How can a nanobody grip a surface that mixes oily side chains, charged groups and a strand whose backbone needs hydrogen-bond partners? That is the problem posed by this helix-and-strand site on a halobacterial output domain-containing protein from Haloplanus. All structures and binding outcomes here are predicted by a model, not measured.

Target sequence: MIGTDPPASWDDDRDAYVADFDAEGLPPSIAVAEALDVAREGSDRPLFDYVDPDALDALVTDSGPSMSVTFAVEEMRVTVHADGRVFVRPS

Starting nanobody: AVQLQASGGGFVQPGGSLRLSCAASGFTSGPSSDNWFRQAPGKEREFVSEIGSASGDQYYADSVKGRFTISRDNSKNTVYLQMNSLRAEDTATYYCAKLVPLPNIDMEIMDWGQGTQVTVSS

The predicted pose of the binder on its target:
Amino acid sequence: MIGTDPPASWDDDRDAYVADFDAEGLPPSIAVAEALDVAREGSDRPLFDYVDPDALDALVTDSGPSMSVTFAVEEMRVTVHADGRVFVRPS
Amino acid sequence: AVQLQASGGGFVQPGGSLRLSCAASGFTSGPSSDNWFRQAPGKEREFVSEIGSASGDQYYADSVKGRFTISRDNSKNTVYLQMNSLRAEDTATYYCAKLVPLPNIDMEIMDWGQGTQVTVSS
């Protein structure tokens, strides 16, 4: 089991589920998948149906901390910051 | 890779004006857009304005429409945000960013610049 209860939580100030993959010691793609599991009650389609997790990990880990990557998963928008944070927002 | 430098912030009275600048160095392939975001303390960054690098199409958040104008000088590779009729709620750190779509993998990259502080005292 990686991380604590739960891997991501809703943040009222950000209107998003937020996770920190650097603090948890996770690849960005794993942190995204776990945050989506929290956000998408009633959906079980895997992350790789929407994005290439190896491409995501490479983009985020090979970039400076001032970069972020955004993509859609169904009705959610996912933002991964190279500084270690994941945001999942309903669209 | 793109490096972005935002400047032009400061103190201003309500109703006043400021012009922010964001100078870019480096290159992007294909279409991109230049963006302004702002962040007040304890709040999430929020979208302010966007201009397409090729199209020149301009977009604004509802809260700034009619008061703020985005523009670009291609010869200086610089984007501007003219802020008029400033209000206390415009107080924030303003960030410029360049958005580069990657449609082949259904992702968008955002490269962020350093912020500049705008304070509107009431």
């Amino acid at each position: 089991m990686i991380g604590t209860d739960p891997p991501a939580s809703w943040d009222d100030d950000r209107d998003a589920y937020v996770a920190d993959f650097d603090a948890e010691g996770l690849p960005p793609s794993i942190a995204v998948a776990e945050a989506l599991d929290v956000a998408r009650e009633g959906s079980d389609r895997p992350l790789f149906d929407y994005v290439d997790p190896d491409a995501l990990d490479a983009l985020v880990t090979d970039s400076g901390p001032s970069m972020s990557v955004t993509f859609a998963v169904e009705e959610m928008r996912v933002t991964v910051h190279a500084d270690g944070r994941v945001f999942v927002r309903p669209s | 890779a793109v490096q972005l430098q935002a400047s032009g912030g400061g103190f201003v009275q309500p109703g006043g004006s400021l012009r922010l600048s964001c100078a870019a160095s480096g290159f992007t392939s294909g279409p991109s857009s230049d963006n302004w975001f702002r962040q007040a303390p304890g709040k999430e960054r929020e979208f302010v304005s966007e201009i397409g690098s090729a199209s020149g199409d301009q977009y604004y958040a509802d809260s700034v429409k009619g008061r703020f104008t985005i523009s670009r000088d291609n010869s200086k590779n610089t984007v501007y945000l003219q802020m008029n009729s400033l209000r206390a709620e415009d107080t924030a750190t303003y960030y410029c960013a360049k958005l580069v779509p990657l449609p082949n993998i259904d992702m968008e990259i955002m490269d962020w610049g350093q912020g500049t502080q705008v304070t509107v005292s009431s």

Numbering is sequential along each chain, not by an antibody scheme, and all mutations are in the binder. Initially, its third binding loop (CDR3) and framework Trp112 pair backbones with target Thr70, Ser68 and Ser66, while binder Glu44 forms a salt bridge with target Arg89. Each mutant is compared with the parent sequence, the best design so far.

## Mutant 1

How does p.Met107Tyr in CDR3 fare? It ranks far lower. Methionine nestles against target Val51, Leu56, Val69 and Phe71, whereas the mutant cannot be placed reliably. A rigid ring with a polar tip probably fits this hydrophobic patch poorly.

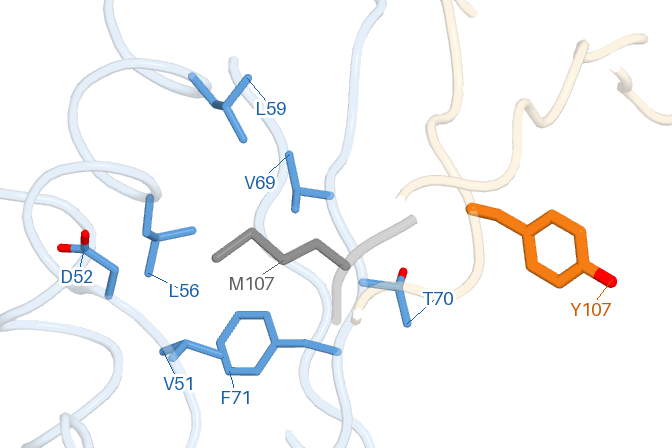
p.Met107Tyr is overlaid on the parent pose, with the old side chain gray, the new one orange and target residues, including Val51, Leu56, Val69 and Phe71, blue. Here and below, any dashes link polar atoms that lie close in one sampled model; the discussion ignores those that don't recur across predictions.

## Mutant 2

What follows from p.Glu108Ser with p.Met110Leu in CDR3? Predicted affinity decreases sharply. The original residues pair backbones with target Thr70 and Ser68, and Glu108 forms a salt bridge with target Arg77. Serine lacks that charge, but the mutant's placement is uncertain and either mutation could contribute.

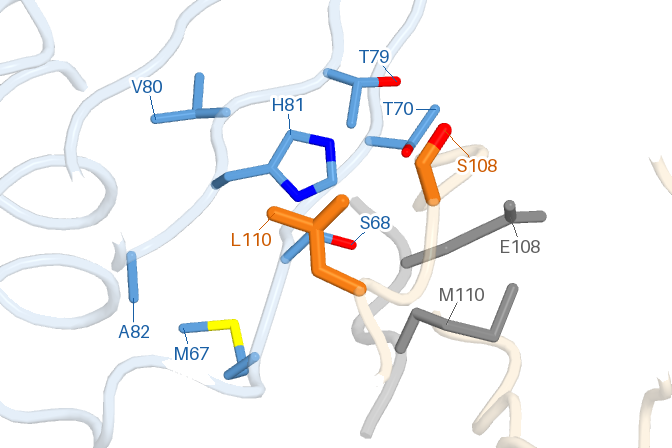
p.Glu108Ser and p.Met110Leu are overlaid on the parent pose near target Met67, Ser68 and Thr70.

## Mutant 3

What does p.Glu108Phe do? It is predicted to destabilize the complex greatly, and no dependable binding mode emerges. An uncharged ring cannot reproduce the salt bridge to target Arg77, which may explain part of the loss.

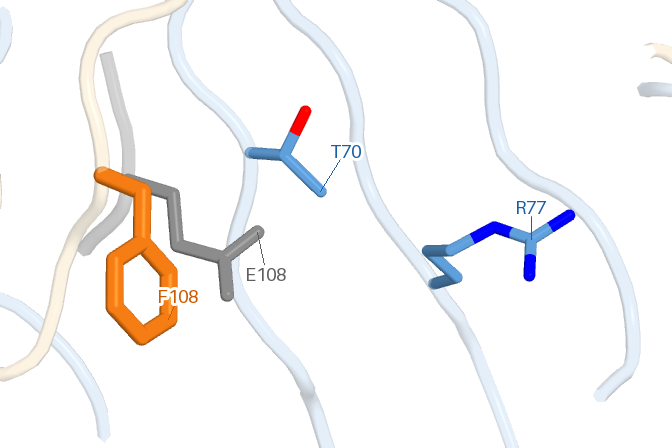
p.Glu108Phe appears beside target Thr70 and Arg77.

## Mutant 4

How does p.Met107Phe with p.Glu108Gln compare? It comes out far behind in the prediction, with its contacts unresolved. Glutamine keeps glutamate's shape without the charge that attracts target Arg77, while phenylalanine may crowd the target's hydrophobic patch. Their effects cannot be separated.

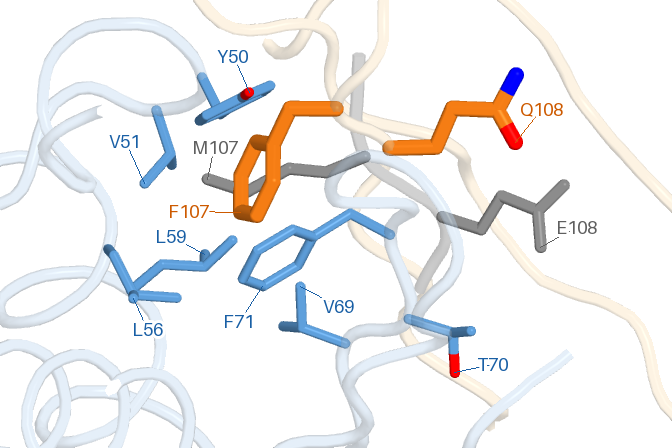
p.Met107Phe and p.Glu108Gln are shown with target Val51, Leu56, Val69, Thr70 and Phe71.

## Mutant 5

What happens when p.Ser53Thr in CDR2 accompanies p.Glu108Ser? The modelled interaction gets much weaker, and the binder's position becomes unclear. Binder Ser53 has no consistent target contact, so the only evident loss is the charge facing target Arg77.

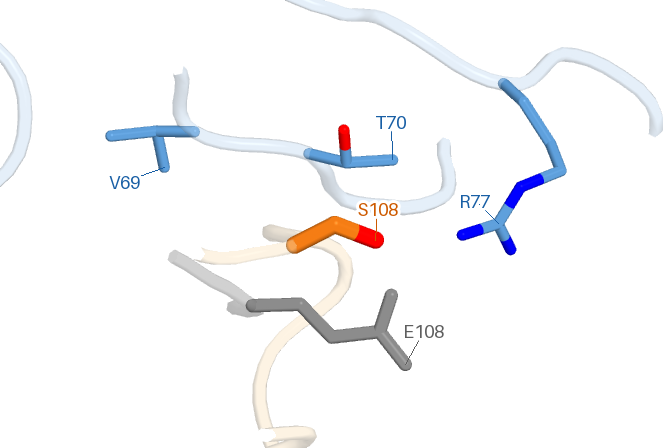
p.Glu108Ser is overlaid on the parent pose near target Val69, Thr70 and Arg77.

## Mutant 6

And p.Glu108Ser alone? It ranks lower, again without a reliable placement, consistent with a useful salt bridge to target Arg77. The drop is smaller than with p.Met110Leu or p.Ser53Thr added, suggesting that each carries a cost the contacts do not explain.

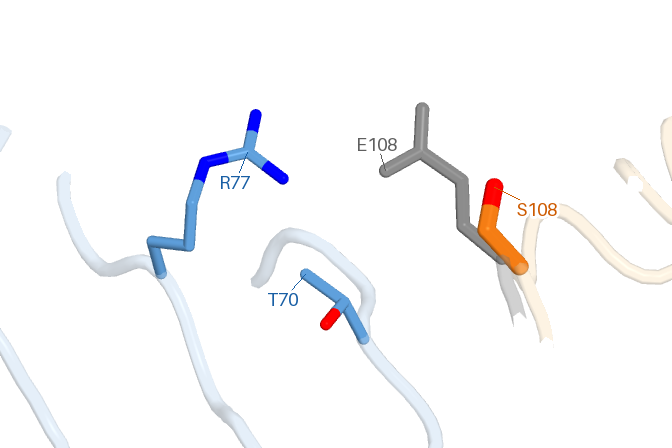
p.Glu108Ser is drawn with target Thr70 and Arg77.

## Mutant 7

Where does p.Ile109Tyr with p.Met110Asn in CDR3 rank? Far lower. Ile109 rests against target Met67, and Met110 pairs backbones with target Ser68, but their replacements cannot be located with confidence. Tyrosine may be too bulky, and asparagine generally favors strands less than methionine does.

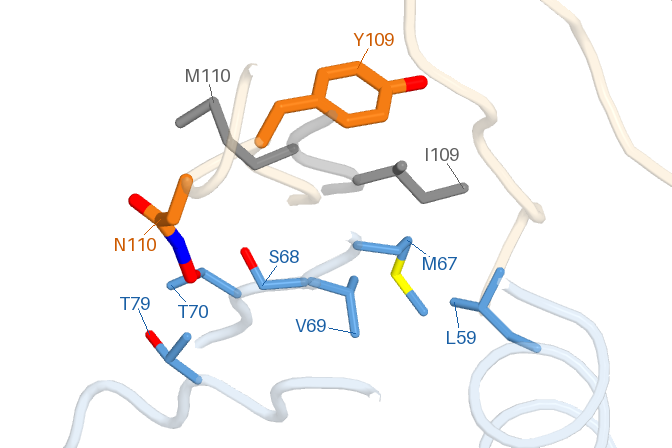
p.Ile109Tyr and p.Met110Asn appear with target Leu59, Met67, Ser68 and Val69.

## Mutant 8

What comes of p.Leu102Phe with p.Ile105Phe in CDR3? Predicted affinity decreases. Both original residues only graze target Leu59, and enlarging them yields no trustworthy complex. Such faint contacts do little to explain the result.

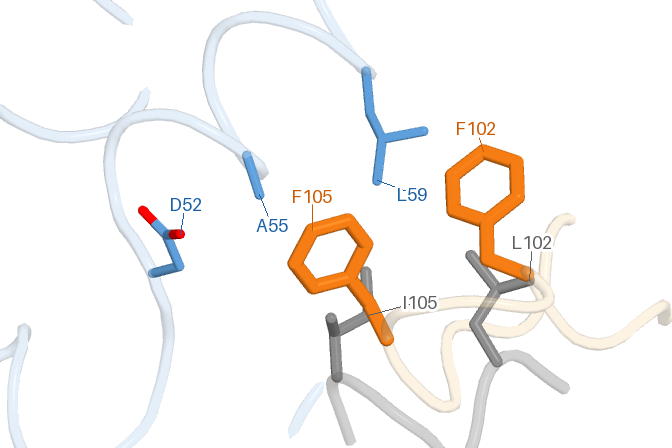
p.Leu102Phe and p.Ile105Phe are overlaid on the parent pose near target Asp52, Ala55 and Leu59.

## Mutant 9

How does the complex respond to p.Glu108Trp with p.Ile109Tyr? The pair is predicted to destabilize it severely, leaving its geometry uncertain. Large rings replace the partners of target Arg77 and Met67, so lost charge and crowding are both plausible causes. The starting design remains the parent sequence.

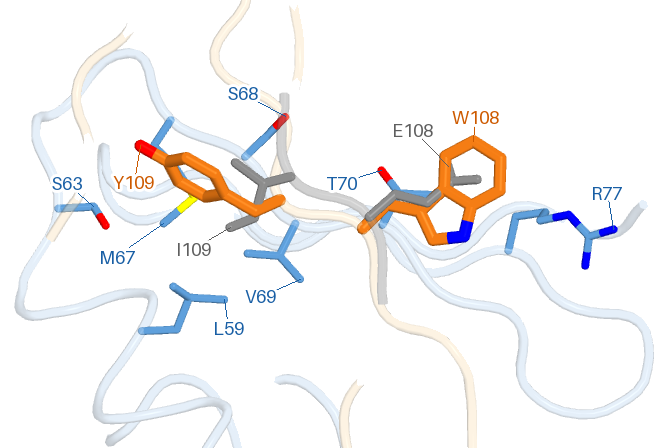
p.Glu108Trp and p.Ile109Tyr are shown with target Leu59, Met67, Thr70 and Arg77.

## Mutant 10

What about p.Asp106Tyr with p.Ile109Val in CDR3? This mutant comes out ahead in the prediction and becomes the parent sequence. Tyrosine only brushes target Thr70 and Phe71, as aspartate does, and valine keeps the contact with target Met67.

The differences lie elsewhere, as the binder shifts. Its Leu102 meets target Ala55 and its Ile105 meets target Val51 and Phe71, while its Glu44 loses the salt bridge to target Arg89. The shorter valine may let the loop settle onto the hydrophobic surface, although neither mutation is tested alone.

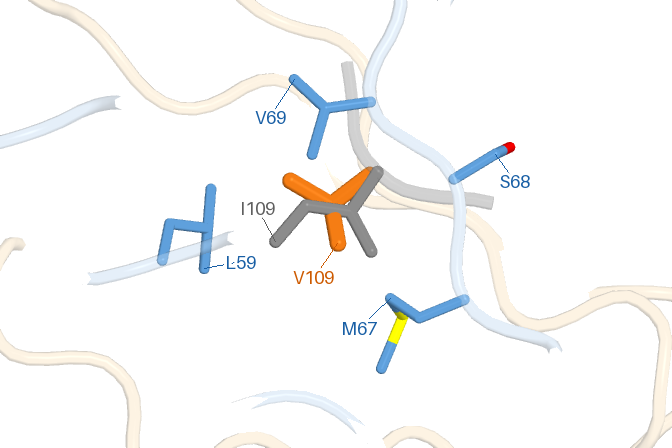
p.Ile109Val appears with target Leu59, Met67, Ser68 and Val69.

## Mutant 11

What results from p.Pro103Leu in CDR3 with the reversion p.Tyr106Asp? The modelled interaction gets stronger, and both mutations are carried forward. Proline hardly reaches target Asp52, whereas leucine lies against target Tyr50 and Val51. Binder position 106 stays peripheral.

Nearby, binder Asn104 gains a backbone hydrogen bond with target Tyr50, and binder Leu102 and Met107 reach target Val51 and Leu59, respectively. Leucine is the likelier contributor, since it offers more nonpolar surface and a freer backbone than proline, but the reversion may also matter.

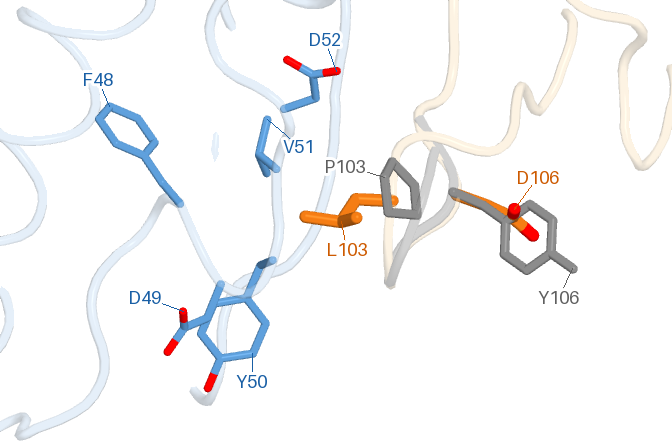
p.Pro103Leu and p.Tyr106Asp are shown with target Asp49, Tyr50, Val51 and Asp52.

## Mutant 12

How does p.Leu103Arg with p.Asp111Ser in CDR3 perform? It falls far behind in the prediction, with no well-defined binding mode. Arginine brings charge where leucine covers target Tyr50 and Val51. Serine may also disturb Asp111's hydrogen bond to target Ser66 and its contact with target Met67.

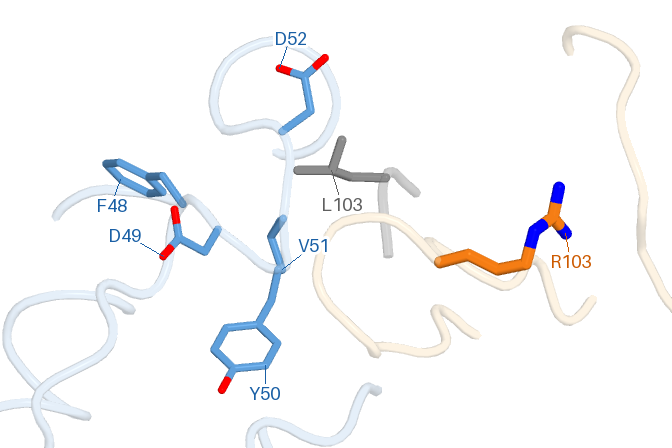
p.Leu103Arg is overlaid on the parent pose near target Tyr50, Val51 and Asp52.

## Mutant 13

What is the effect of p.Leu102His with p.Ile105Leu? Predicted affinity decreases steeply. Position 102 gives up target Val51, Ala55 and Leu56 for a glancing contact with target Leu59, and position 105 trades target Tyr50, Val51 and Phe71 for Ala55. The binder shifts, and its Leu103 loses its packing too. Polar histidine probably suits this oily surface poorly.

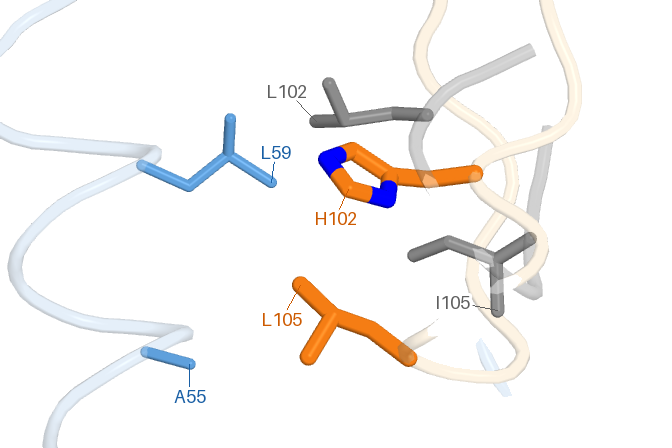
p.Leu102His and p.Ile105Leu appear near target Ala55 and Leu59, with the parent overlaid on the mutant pose.

## Mutant 14

What does p.Ile105Leu do by itself? The modelled interaction gets weaker. Leucine again leaves target Tyr50, Val51 and Phe71 for Ala55, and the shifted binder loses the backbone bond between its Val2 and target Asp62. Isoleucine's branching may help seat this particular loop. The milder decline suggests that histidine adds its own penalty in the previous mutant.

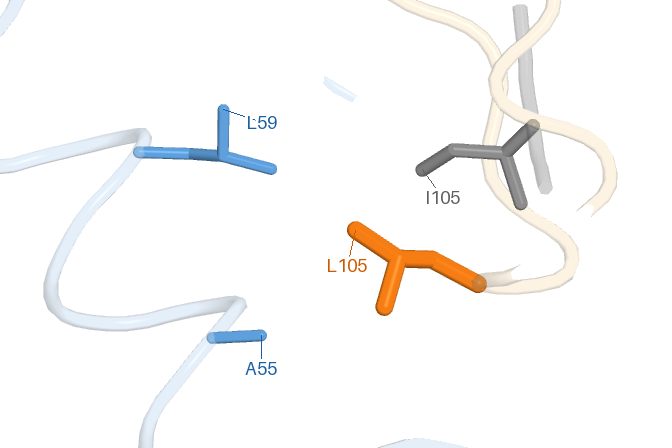
p.Ile105Leu appears near target Ala55 and Leu59, with the parent overlaid on the mutant pose.

## Mutant 15

Where does p.Asp111Tyr stand? It ranks lower. Tyrosine keeps the contact with target Met67 but loses the hydrogen bond to target Ser66. The binder moves, separating its Leu102 from target Val51 and its Leu103 from target Tyr50, so aspartate's polar contact may help align the whole loop.

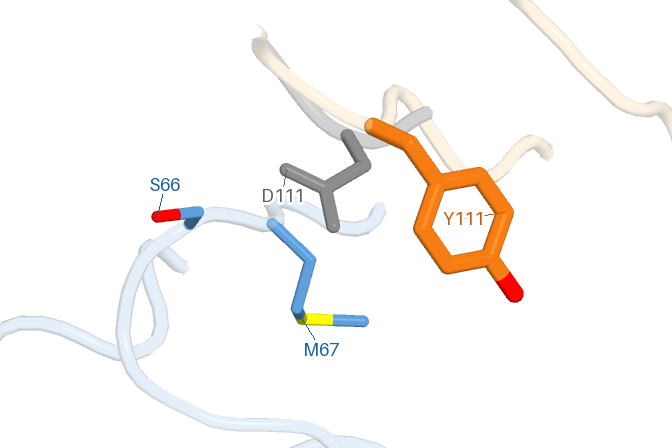
p.Asp111Tyr is drawn beside target Ser66 and Met67.

## Mutant 16

What if p.Glu108Ser joins p.Asp111Tyr? Together they are predicted to destabilize the complex greatly. The binder again shifts and loses the Asp111 hydrogen bond to target Ser66. Serine retains the backbone bond to target Thr70 but not glutamate's packing against it. Glu108 shows no steady salt bridge in this parent sequence, so its length may matter as well as its charge.

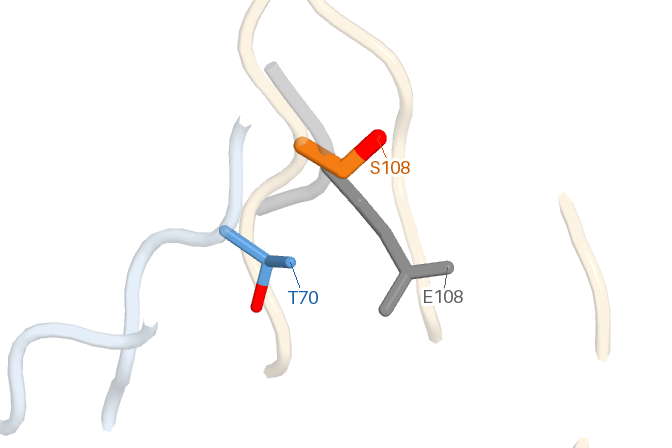
p.Glu108Ser is shown beside target Thr70.

## Mutant 17

How does p.Met107Val affect the complex? Predicted affinity increases, and this mutant becomes the parent sequence. Methionine here contacts target Leu59 and Val69, while valine contacts target Val69 and Phe71.

Binder Ile105 gains a backbone bond to target Tyr50, and binder Leu103 and Asn104 add packing against target Asp52 and Tyr50, respectively, although binder Val109 loses target Val69. A compact, strand-favoring side chain plausibly lets the loop lie closer, which also fits the poor showing of rings here.

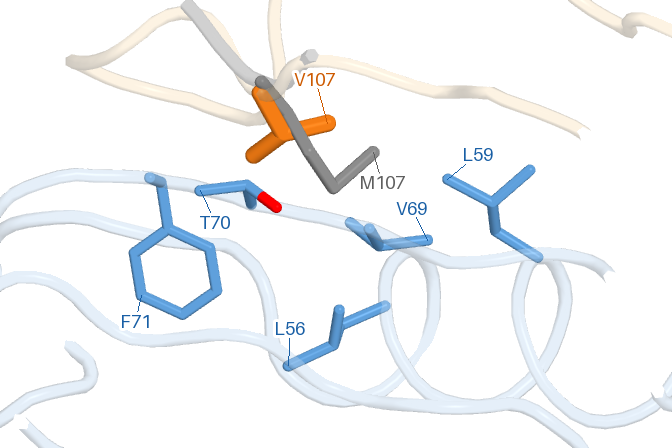
p.Met107Val appears among target Leu56, Leu59, Val69 and Phe71.

## Mutant 18

What does p.Leu102Phe change? The mutant comes out behind in the prediction. The ring keeps target Val51, Ala55 and Leu56 and adds Leu59. However, binder Ile105 loses its backbone bond to target Tyr50, and binder Val2 and Val109 lose packing against target Asp62 and Leu59, respectively. The extra bulk appears to gain local contact at its neighbors' expense.

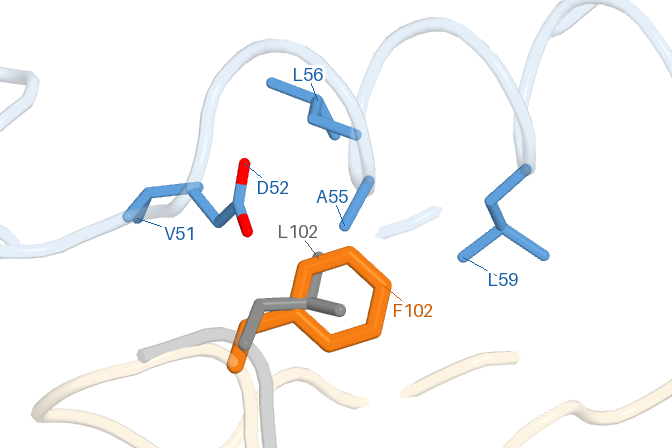
p.Leu102Phe is drawn with target Val51, Ala55, Leu56 and Leu59.

## Mutant 19

How does p.Ile105Leu fare with binder Val107 present? It ranks about level, and the parent sequence is retained. Leucine preserves the backbone bond to target Tyr50 and the packing against target Tyr50, Val51 and Phe71. Since the same mutation ranks lower alongside Met107, the loop may now be seated firmly enough to tolerate different branching.

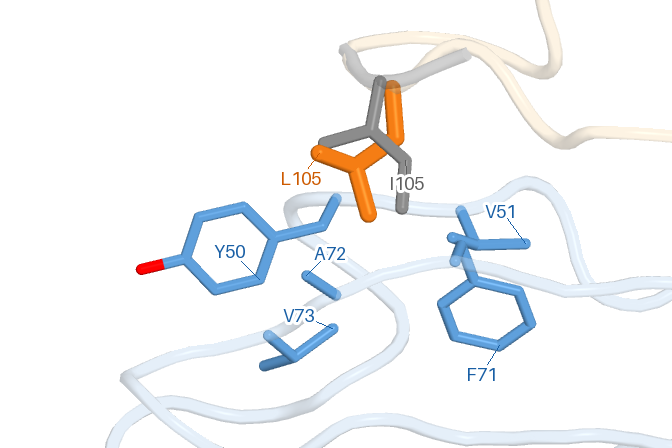
p.Ile105Leu is shown with target Tyr50, Val51 and Phe71.

## What the predictions favor

The best design overall is mutant 17, which ranks far higher than the start and carries p.Pro103Leu, p.Met107Val and p.Ile109Val.

Final sequence: AVQLQASGGGFVQPGGSLRLSCAASGFTSGPSSDNWFRQAPGKEREFVSEIGSASGDQYYADSVKGRFTISRDNSKNTVYLQMNSLRAEDTATYYCAKLVPLLNIDVEVMDWGQGTQVTVSS

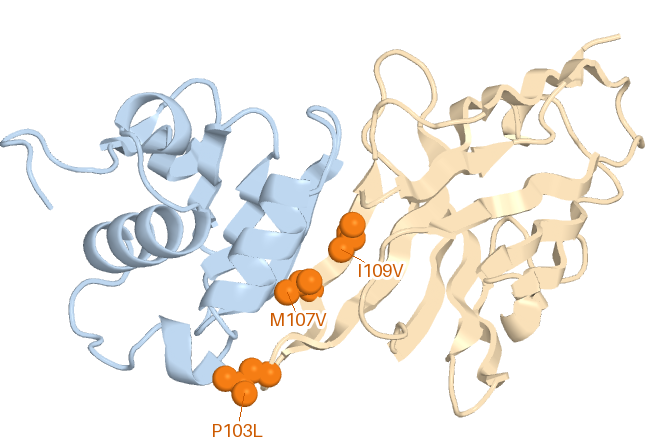
The final complex shows the target in pale blue and the binder in pale orange, with side chains that differ from the start as orange spheres.

The predictions favor a binder that pairs its backbone with the target along two stretches. Binder Glu108, Met110 and Trp112 bond to target Thr70, Ser68 and Ser66, while binder Asn104 and Ile105 bond to target Tyr50. Framework Val2 adds a backbone bond to target Asp62.

Aliphatic side chains are preferred over the target's hydrophobic surface: leucine at binder positions 102 and 103, isoleucine at 105 (or leucine once Val107 is present), and compact valine at 107 and 109. The support for Leu103 and Val109 comes from paired mutations. At the polar margin, the model favors Glu108 against target Thr70 and Asp111 hydrogen-bonded to target Ser66.

The predictions argue against aromatic rings at binder positions 102, 107, 108 and 111, and against shortening Glu108 to serine. Paired mutations also cast doubt on rings at 105 and 109, polar or charged residues at 102 and 103, and replacing Met110. In the model, a side chain that lets the whole loop settle counts for more than a larger one that adds contact only for itself.